# A nanobody interface on a bacterial MIP18 family-like protein

A phenylalanine, next to last in the target's chain, offers its aromatic ring at a site built from the C-terminal tail, a helical stretch and several proline-bearing loops. The target is a bacterial MIP18 family-like domain-containing protein, and the binder is a nanobody. Every structure and outcome here is computed, and none comes from a binding experiment.

Target sequence: METTTLTEAELKEEIVKAIKRVYDPEIPVDVYELGLIYDLKIFPVNNVYVSMTLTSPSCPSAGTLPGEVEQRIREVEGVNDVSLELTFDPPYTTEMMSEEARLELGFM

Starting nanobody: EVQLVESGGGLVQAGGSLRLFCAASGFTFDDDPDAWLRQAPGKRREWVATIQYDGTAYYADSVKDRFTISRDNAKNTVSLQMNSLKPEDTAIYFCARIVEYSEGGLSGIRFYWGQGTQVTVSS

The two are predicted to dock like this:
């Protein structure tokens, strides 16, 4: 039976994978590739802090998307607790997307 | 009111061709990128192709060299020529316009979607 003690870097990789399963309901790109995750930090005993934004302050998914991100992170093995902050500072721009997403959406 | 209307879908045999059209109206500016996306039964909507106002085009690997996106700026229309169609191309095809905006020091993007047009490729 595998016994895993993940390094912080390995745990962060698993958290990113979990975040990439969450998609914006209007934009067919995952929230990580869109650049909606402003900060992701792991603290002692694997308490996770995430700071994120939305593509619009008036986005219809504002009530659901942060909860989905938080839940997916909580489901990662080894994560103790999750603190999610929704922020609009700095304002979101298309410059925050990954290069791949920018290419697909025509912002190159 | 902004509107995108797709047309041109239908039933076609594998190896055949179809041309989809998308007419845009009601937008304040018409120089934003336009895209085609598709959704097969039971799958997420996937990106197919994007065209910028200047005609620069990008394609998903799965359709590259078979599909051509084009834009008629005078008519405010976008089209998708689909050649060498395969059964896995069966999907509802959606036209979208991808608008970057800024309000009160906040910025974002918004997709405007058409209703979709069905393409069915029989083997």
């Amino acid at each position: 039976m595998e016994t895993t003690t993940l390094t912080e870097a390995e745990l962060k990789e698993e958290i990113v994978k979990a975040i990439k399963r969450v998609y914006d309901p209007e934009i067919p790109v995952d929230v990580y590739e869109l650049g909606l995750i402003y900060d992701l930090k792991i603290f002692p005993v694997n308490n996770v802090y995430v700071s994120m934004t939305l593509t619009s302050p008036s986005c219809p998914s504002a009530g659901t998307l942060p909860g989905e991100v938080e839940q997916r992170i909580r489901e990662v093995e080894g994560v103790n607790d999750v603190s999610l902050e929704l922020t609009f500072d700095p304002p979101y721009t298309t410059e925050m997307m990954s290069e791949e997403a920018r290419l697909e959406l025509g912002f190159m | 009111e902004v509107q995108l209307v797709e047309s041109g879908g239908g039933l076609v045999q594998a190896g055949g061709s179809l041309r989809l059209f998308c007419a845009a109206s009601g937008f304040t500016f018409d120089d934003d990128p336009d895209a085609w996306l598709r959704q097969a039964p039971g799958k997420r909507r996937e990106w197919v192709a994007t065209i910028q106002y200047d005609g620069t085009a990008y394609y998903a690997d799965s359709v590259k060299d078979r599909f051509t996106i084009s834009r008629d700026n005078a008519k405010n229309t976008v089209s998708l020529q689909m050649n060498s169609l395969k059964p896995e191309d069966t999907a509802i095809y959606f036209c979208a316009r991808i608008v970057e905006y800024s309000e009160g020091g906040l910025s974002g993007i918004r997709f405007y979607w058409g209703q979709g047009t069905q393409v069915t490729v029989s083997s």

Numbering is sequential along each chain rather than by an antibody scheme. At the start, CDR3 reaches target Phe107, Ile27, Pro57 and Thr94, among others, while CDR2 lies along target Leu103 to Gly106. Framework residues meet target Tyr23, Glu26, Pro28 and Glu104. Each design is made from, and compared with, the best one so far, called the reference.

## CDR3 at target Pro57 and Thr94

The first design changes binder leucine 106 to arginine, at a CDR3 position resting against target Pro57. Predicted affinity increases, and this becomes the reference. The arginine touches target Pro57 and Pro91, and binder Ser107 gains contacts along target Tyr92 to Thr94, although binder Tyr101 loses its hydrogen bond to target Ser56. The longer side chain may help seat this stretch of CDR3.

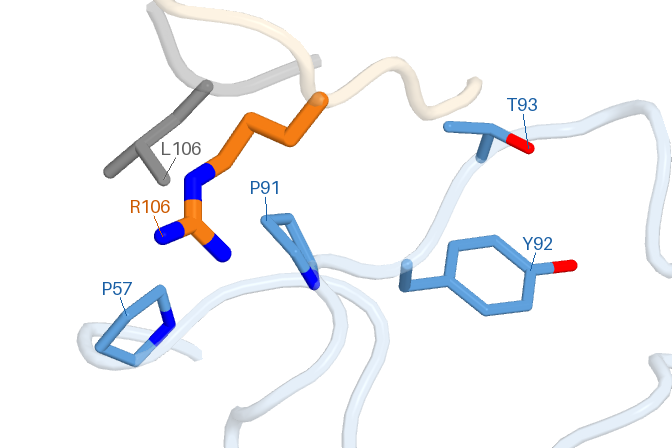
Binder leucine 106 to arginine, with the old binder laid onto the new pose, shows the old side chain in gray, the new in orange, and target Pro57, Pro91, Tyr92 and Thr93 in blue. Throughout, dashed lines are the polar contacts of just the one model drawn; only those that persist from model to model count as bonds in the text.

In CDR3, binder glutamate 100 to lysine replaces a side chain that hydrogen-bonds to target Thr94 and lies against target Phe107. The calculation strongly disfavors it. No reliable binding arrangement emerges, plausibly because lysine reverses the charge and cannot accept a hydrogen bond from threonine.

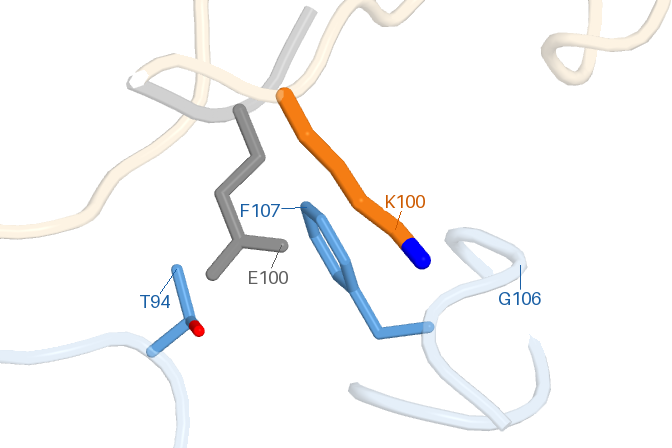
Binder glutamate 100 to lysine is shown beside target Thr94, Gly106 and Phe107.

## The target's tail and the helix before it

Binder glutamine 52 to arginine in CDR2 comes together with glycine 108 to tyrosine in CDR3. The glutamine hydrogen-bonds to the backbone of target Gly106, and the glycine only grazes target Thr94. The calculation favors the pair, and both enter the reference. Binder Arg52 bonds to the backbone of target Met108, while the tyrosine just brushes target Thr55. A positive charge may suit the end of the target chain, but neither change can take the credit alone.

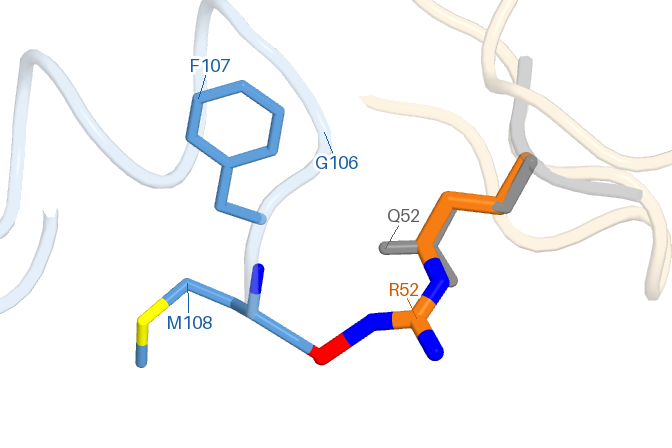
Binder glutamine 52 to arginine appears with target Gly106, Phe107 and Met108.

Binder tyrosine 58 to phenylalanine removes the hydroxyl from a CDR2 ring that leans on target Leu103. Predicted affinity decreases, so tyrosine stays. The new ring still meets that leucine, and binder Ser107 loses its close fit against target Thr94, some way off. The local contacts do not explain the decrease.

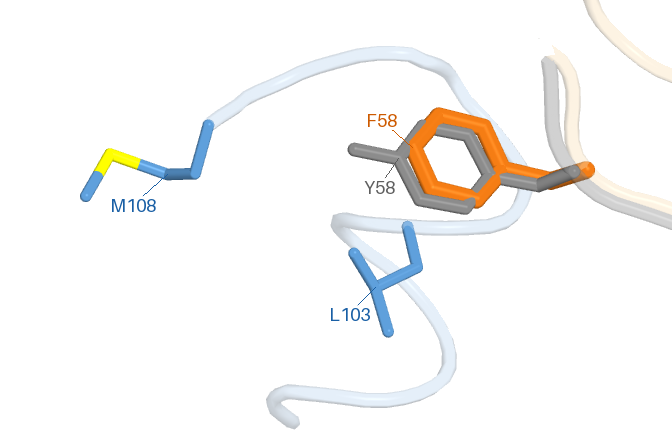
Binder tyrosine 58 to phenylalanine is drawn near target Leu103 and Met108.

Another design combines binder isoleucine 98 to leucine with serine 107 to glycine, both in CDR3. The isoleucine contacts target Leu105 and Phe107, while the serine lies along target Thr93 and bonds to the backbone of target Tyr92 and Thr94. Predicted affinity falls sharply, and neither change is kept. The binder cannot be placed with confidence. Altered branching could spoil the hydrophobic fit, glycine could loosen the loop, or both.

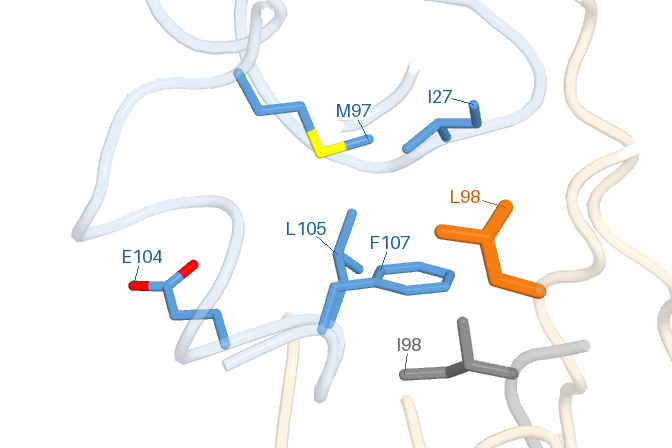
Binder isoleucine 98 to leucine is shown among target Ile27, Met97, Leu105 and Phe107.

Binder threonine 50 to arginine alters a CDR2 residue that hydrogen-bonds to the backbone of target Glu104. The design is heavily disfavored by the calculation and dropped. It yields no dependable model of the complex, perhaps because arginine has too little room so near the target's main chain.

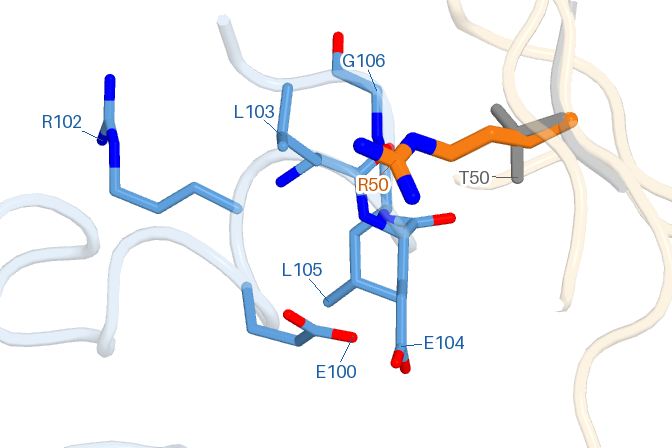
Binder threonine 50 to arginine is laid onto the earlier design's pose, beside target Arg102, Leu103, Glu104 and Leu105.

## CDR3 along the proline loops and the hydrophobic patch

Binder glutamate 100 to serine is paired with arginine 106 to methionine. The glutamate engages target Thr94 and Phe107, and the arginine rests on target Pro57. Predicted affinity decreases greatly, leaving the reference in place. Serine still touches target Phe107 but loses target Thr94, hydrogen bond included, while methionine contacts target Pro57 and Pro91. The missing bond and the missing arginine head group are both possible causes.

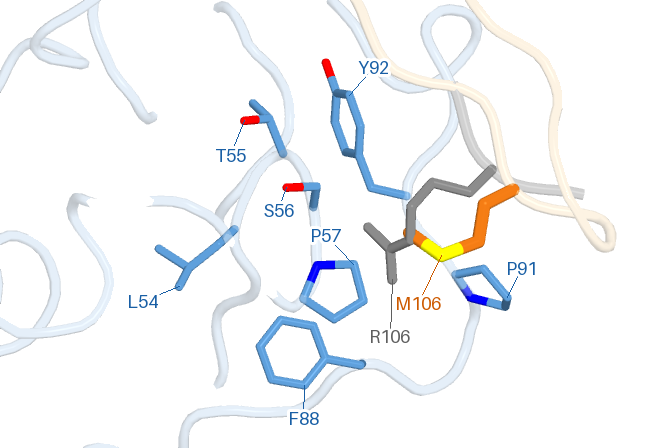
Binder arginine 106 to methionine appears with target Leu54, Thr55, Pro57 and Pro91.

Changing binder arginine 106 to leucine returns the starting residue to the position beside target Pro57. The calculation strongly disfavors the reversal, and arginine remains. Leucine now touches target Pro91 instead. In line with the first design, this suggests that nonpolar contact with a proline is not all that arginine supplies.

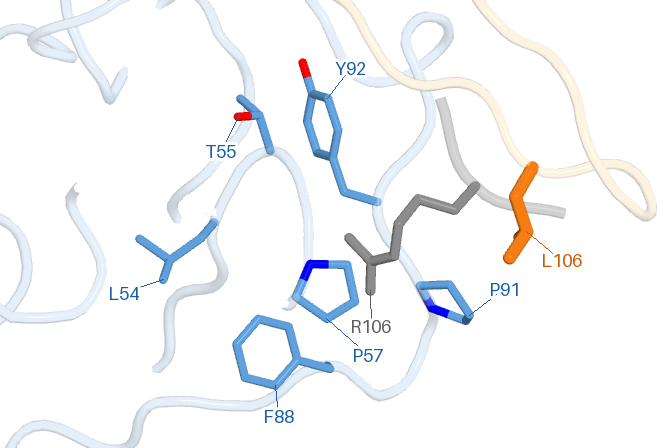
Binder arginine 106 to leucine is drawn with target Pro57, Phe88 and Pro91.

Binder isoleucine 109 to threonine and phenylalanine 111 to tyrosine each bring a hydroxyl into CDR3. The isoleucine nestles among target Ile27, Thr94, Met97 and Phe107, and the phenylalanine covers target Pro28 and Leu105. There is a large drop in predicted affinity, and both changes are discarded. The model finds no convincing placement. Burying polar groups on this mostly greasy patch is probably costly, though the share of each change is unknown.

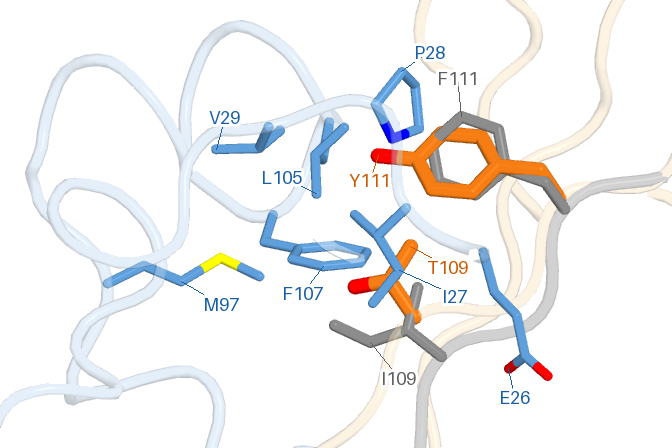
Binder isoleucine 109 to threonine and phenylalanine 111 to tyrosine are laid onto the earlier design's pose, with target Ile27, Pro28, Met97, Leu105 and Phe107.

Binder arginine 106 to valine puts a short, branched residue where arginine meets target Pro57. Predicted affinity decreases steeply, and the reference stands. Valine contacts target Pro91, and neighboring binder Ser107 no longer sits snugly on target Thr94. Valine likely lacks both the reach and the polar tip that this position rewards.

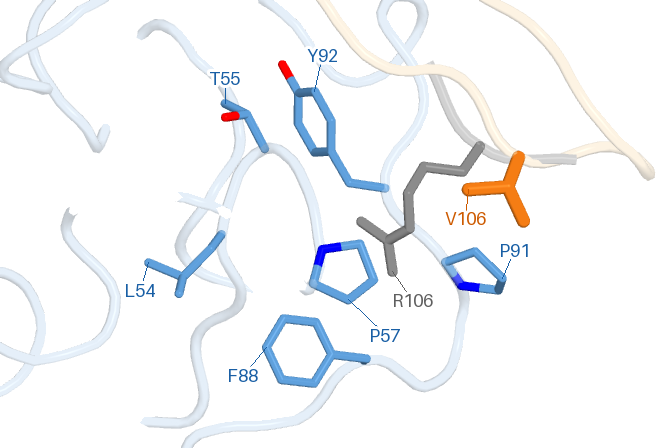
Binder arginine 106 to valine is shown near target Thr55, Pro57 and Pro91.

Binder isoleucine 109 to leucine moves a branch in the side chain that contacts target Ile27, Thr94, Met97 and Phe107. The calculation disfavors it, so isoleucine is retained. Leucine keeps the other partners but loses target Ile27, and the contacts of binder Ser107 rearrange. Since these isomers are similarly hydrophobic, shape appears to matter here.

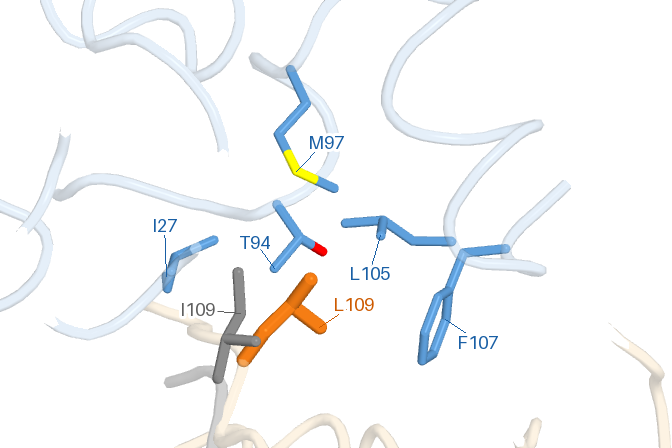
Binder isoleucine 109 to leucine sits among target Ile27, Thr94, Met97 and Phe107.

Binder proline 33 to tyrosine in CDR1 accompanies arginine 106 to tyrosine in CDR3. The old residues touch target Gly106 and Pro57, respectively. Predicted affinity is far lower, and neither change carries forward. With no trustworthy complex to inspect, crowding by either new ring is only a guess at the cause.

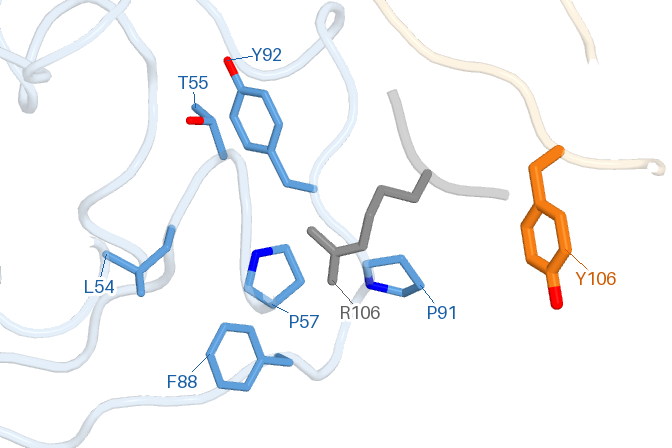
Binder arginine 106 to tyrosine is laid onto the earlier design's pose, near target Pro57, Phe88 and Pro91.

Binder serine 107 to tyrosine enlarges the residue that pairs its backbone with target Tyr92 and fits against target Thr93 and Thr94. This design is strongly disfavored by the calculation and set aside. Its binding geometry is uncertain. Such a close approach between main chains probably leaves little space for an aromatic ring.

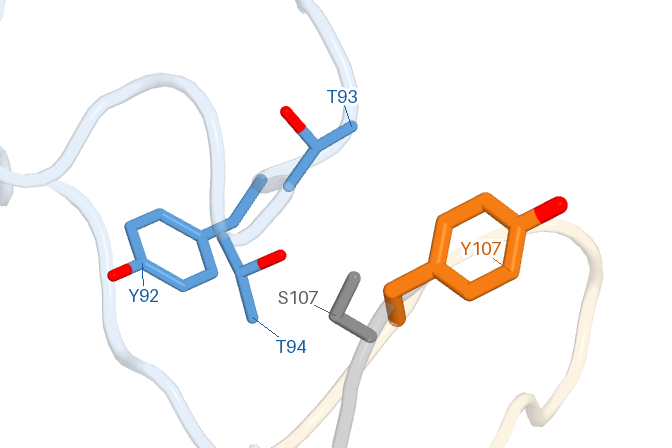
Binder serine 107 to tyrosine appears beside target Tyr92, Thr93 and Thr94.

## CDR2 at the target's C-terminus

One design joins binder arginine 52 to glutamine with arginine 106 to serine. The former arginine bonds to the backbone of target Met108, and the latter lies on target Pro57. Predicted affinity drops a long way, and both arginines stay. Glutamine resumes its bond to the backbone of target Gly106, serine touches target Pro91, and binder Ser107 loosens against target Thr93 and Thr94. Other replacements at binder position 106 are costly alone, so glutamine's part is unclear.

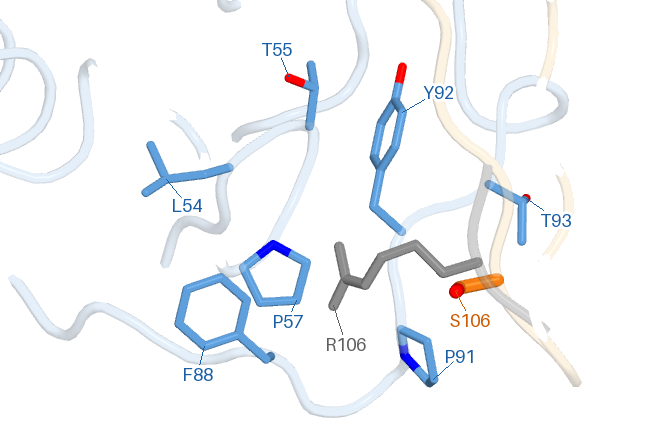
Binder arginine 106 to serine is drawn with target Pro57, Pro91, Tyr92 and Thr93.

Binder threonine 50 to serine and arginine 52 to serine shrink the CDR2 residues that bond to the backbone of target Glu104 and Met108, respectively. The calculation disfavors the pair by a wide margin, and the reference is unchanged. Binder Ser50 bonds to the backbone of target Leu103 and Glu104, whereas binder Ser52 merely rests against target Gly106. The lost bond to the chain end is a plausible cause, though the changes are not separated.

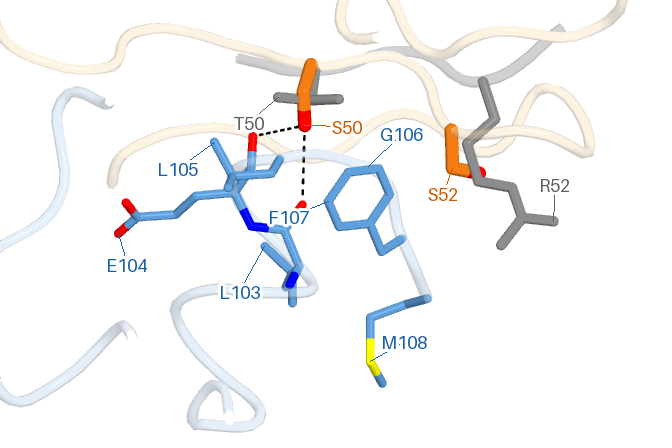
Binder threonine 50 to serine and arginine 52 to serine are shown along target Leu103 to Met108.

Binder arginine 52 to methionine places a long, uncharged side chain where arginine bonds to the backbone of target Met108. Predicted affinity decreases sharply, so the change is dropped. Methionine only skims target Gly106 and Met108. Length alone seems insufficient, which points to arginine's charge or hydrogen bonding as the useful feature.

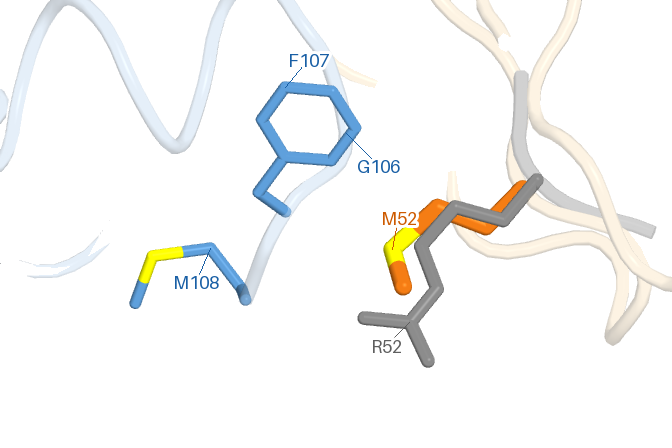
Binder arginine 52 to methionine appears near target Gly106, Phe107 and Met108.

## CDR3 beside target Pro91 to Thr94

Binder arginine 106 to lysine keeps a positive charge on the residue contacting target Pro57. The calculation disfavors it, and arginine is kept. Lysine shifts to target Pro91, binder Ile109 loses target Ile27, and binder Ser107 trades close contact with target Thr93 and Thr94 for a hydrogen bond to the latter. The penalty is smaller than for leucine or valine, suggesting that length and charge help but do not replace the guanidinium group.

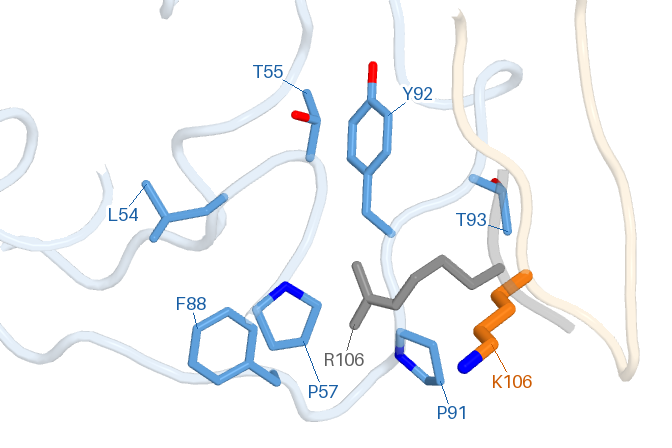
Binder arginine 106 to lysine is shown with target Leu54, Thr55, Pro57 and Pro91.

Binder serine 107 to aspartate puts a negative charge on the residue that runs along target Tyr92, Thr93 and Thr94. Predicted affinity increases, and the design becomes the reference. Aspartate preserves serine's contacts and adds a hydrogen bond to target Thr94, while binder Tyr58 gains one to the backbone of target Met108. Target Thr94 lies at the start of a helix, where a compact hydrogen-bond acceptor probably fits better than a bulky ring.

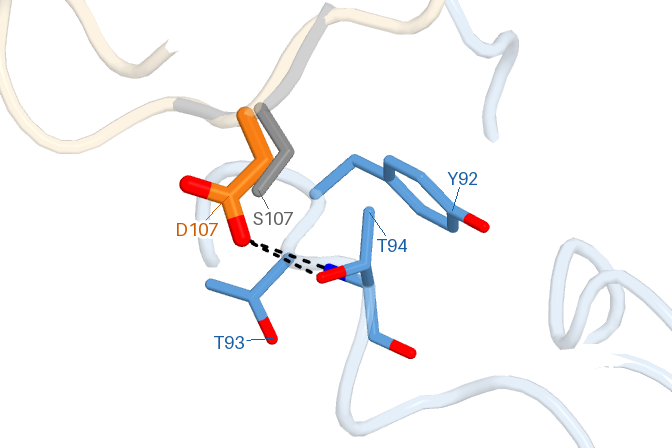
Binder serine 107 to aspartate is drawn beside target Tyr92, Thr93 and Thr94.

## The whole interface

That design is the best overall, with predicted affinity far above that of the start and a confidently modelled interface. It carries binder glutamine 52 to arginine, leucine 106 to arginine, serine 107 to aspartate and glycine 108 to tyrosine.

Final nanobody: EVQLVESGGGLVQAGGSLRLFCAASGFTFDDDPDAWLRQAPGKRREWVATIRYDGTAYYADSVKDRFTISRDNAKNTVSLQMNSLKPEDTAIYFCARIVEYSEGGRDYIRFYWGQGTQVTVSS

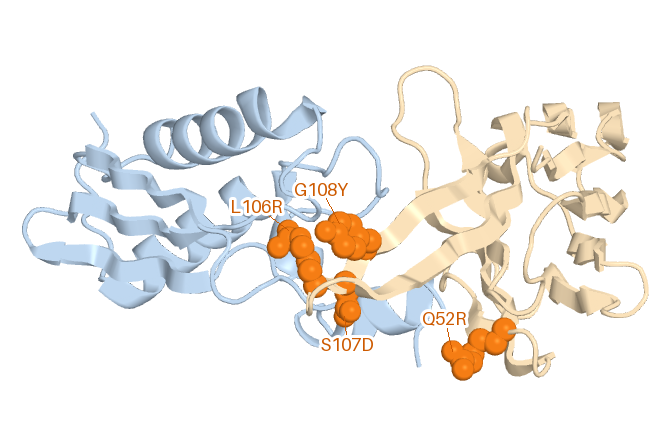
The final complex shows the target in pale blue and the binder in pale orange, with side chains that differ from the start as orange spheres.

The predictions favor a hydrophobic center, with binder Ile98, Ile109 and Phe111 covering target Ile27, Pro28, Met97, Leu105 and Phe107. Isoleucine is preferred to leucine at binder position 109, while the other two are tested only in paired changes. Binder framework residues Leu37, Arg44, Trp47 and Trp113 also make contact but are never varied.

Around that center, the calculation prefers polar side chains that often grip the target's backbone. In the final model, binder Arg106 lies on target Pro57 and bonds to the backbone of target Leu54 and Thr55, which may explain why no tested substitute matches it. Binder Asp107 and Glu100 offer carboxylates to target Thr94. In CDR2, Thr50, Arg52 and Tyr58 bond to the backbone of target Glu104, Gly106 and Met108, respectively, the last suggesting a role for the tyrosine hydroxyl. Binder Tyr108 touches target Ser56, but its own contribution is unknown.

By these predictions, a binder should avoid bulky residues at its positions 50 and 107, lysine at 100, hydroxyls added together at 109 and 111, and the loss of either Arg52 or Arg106.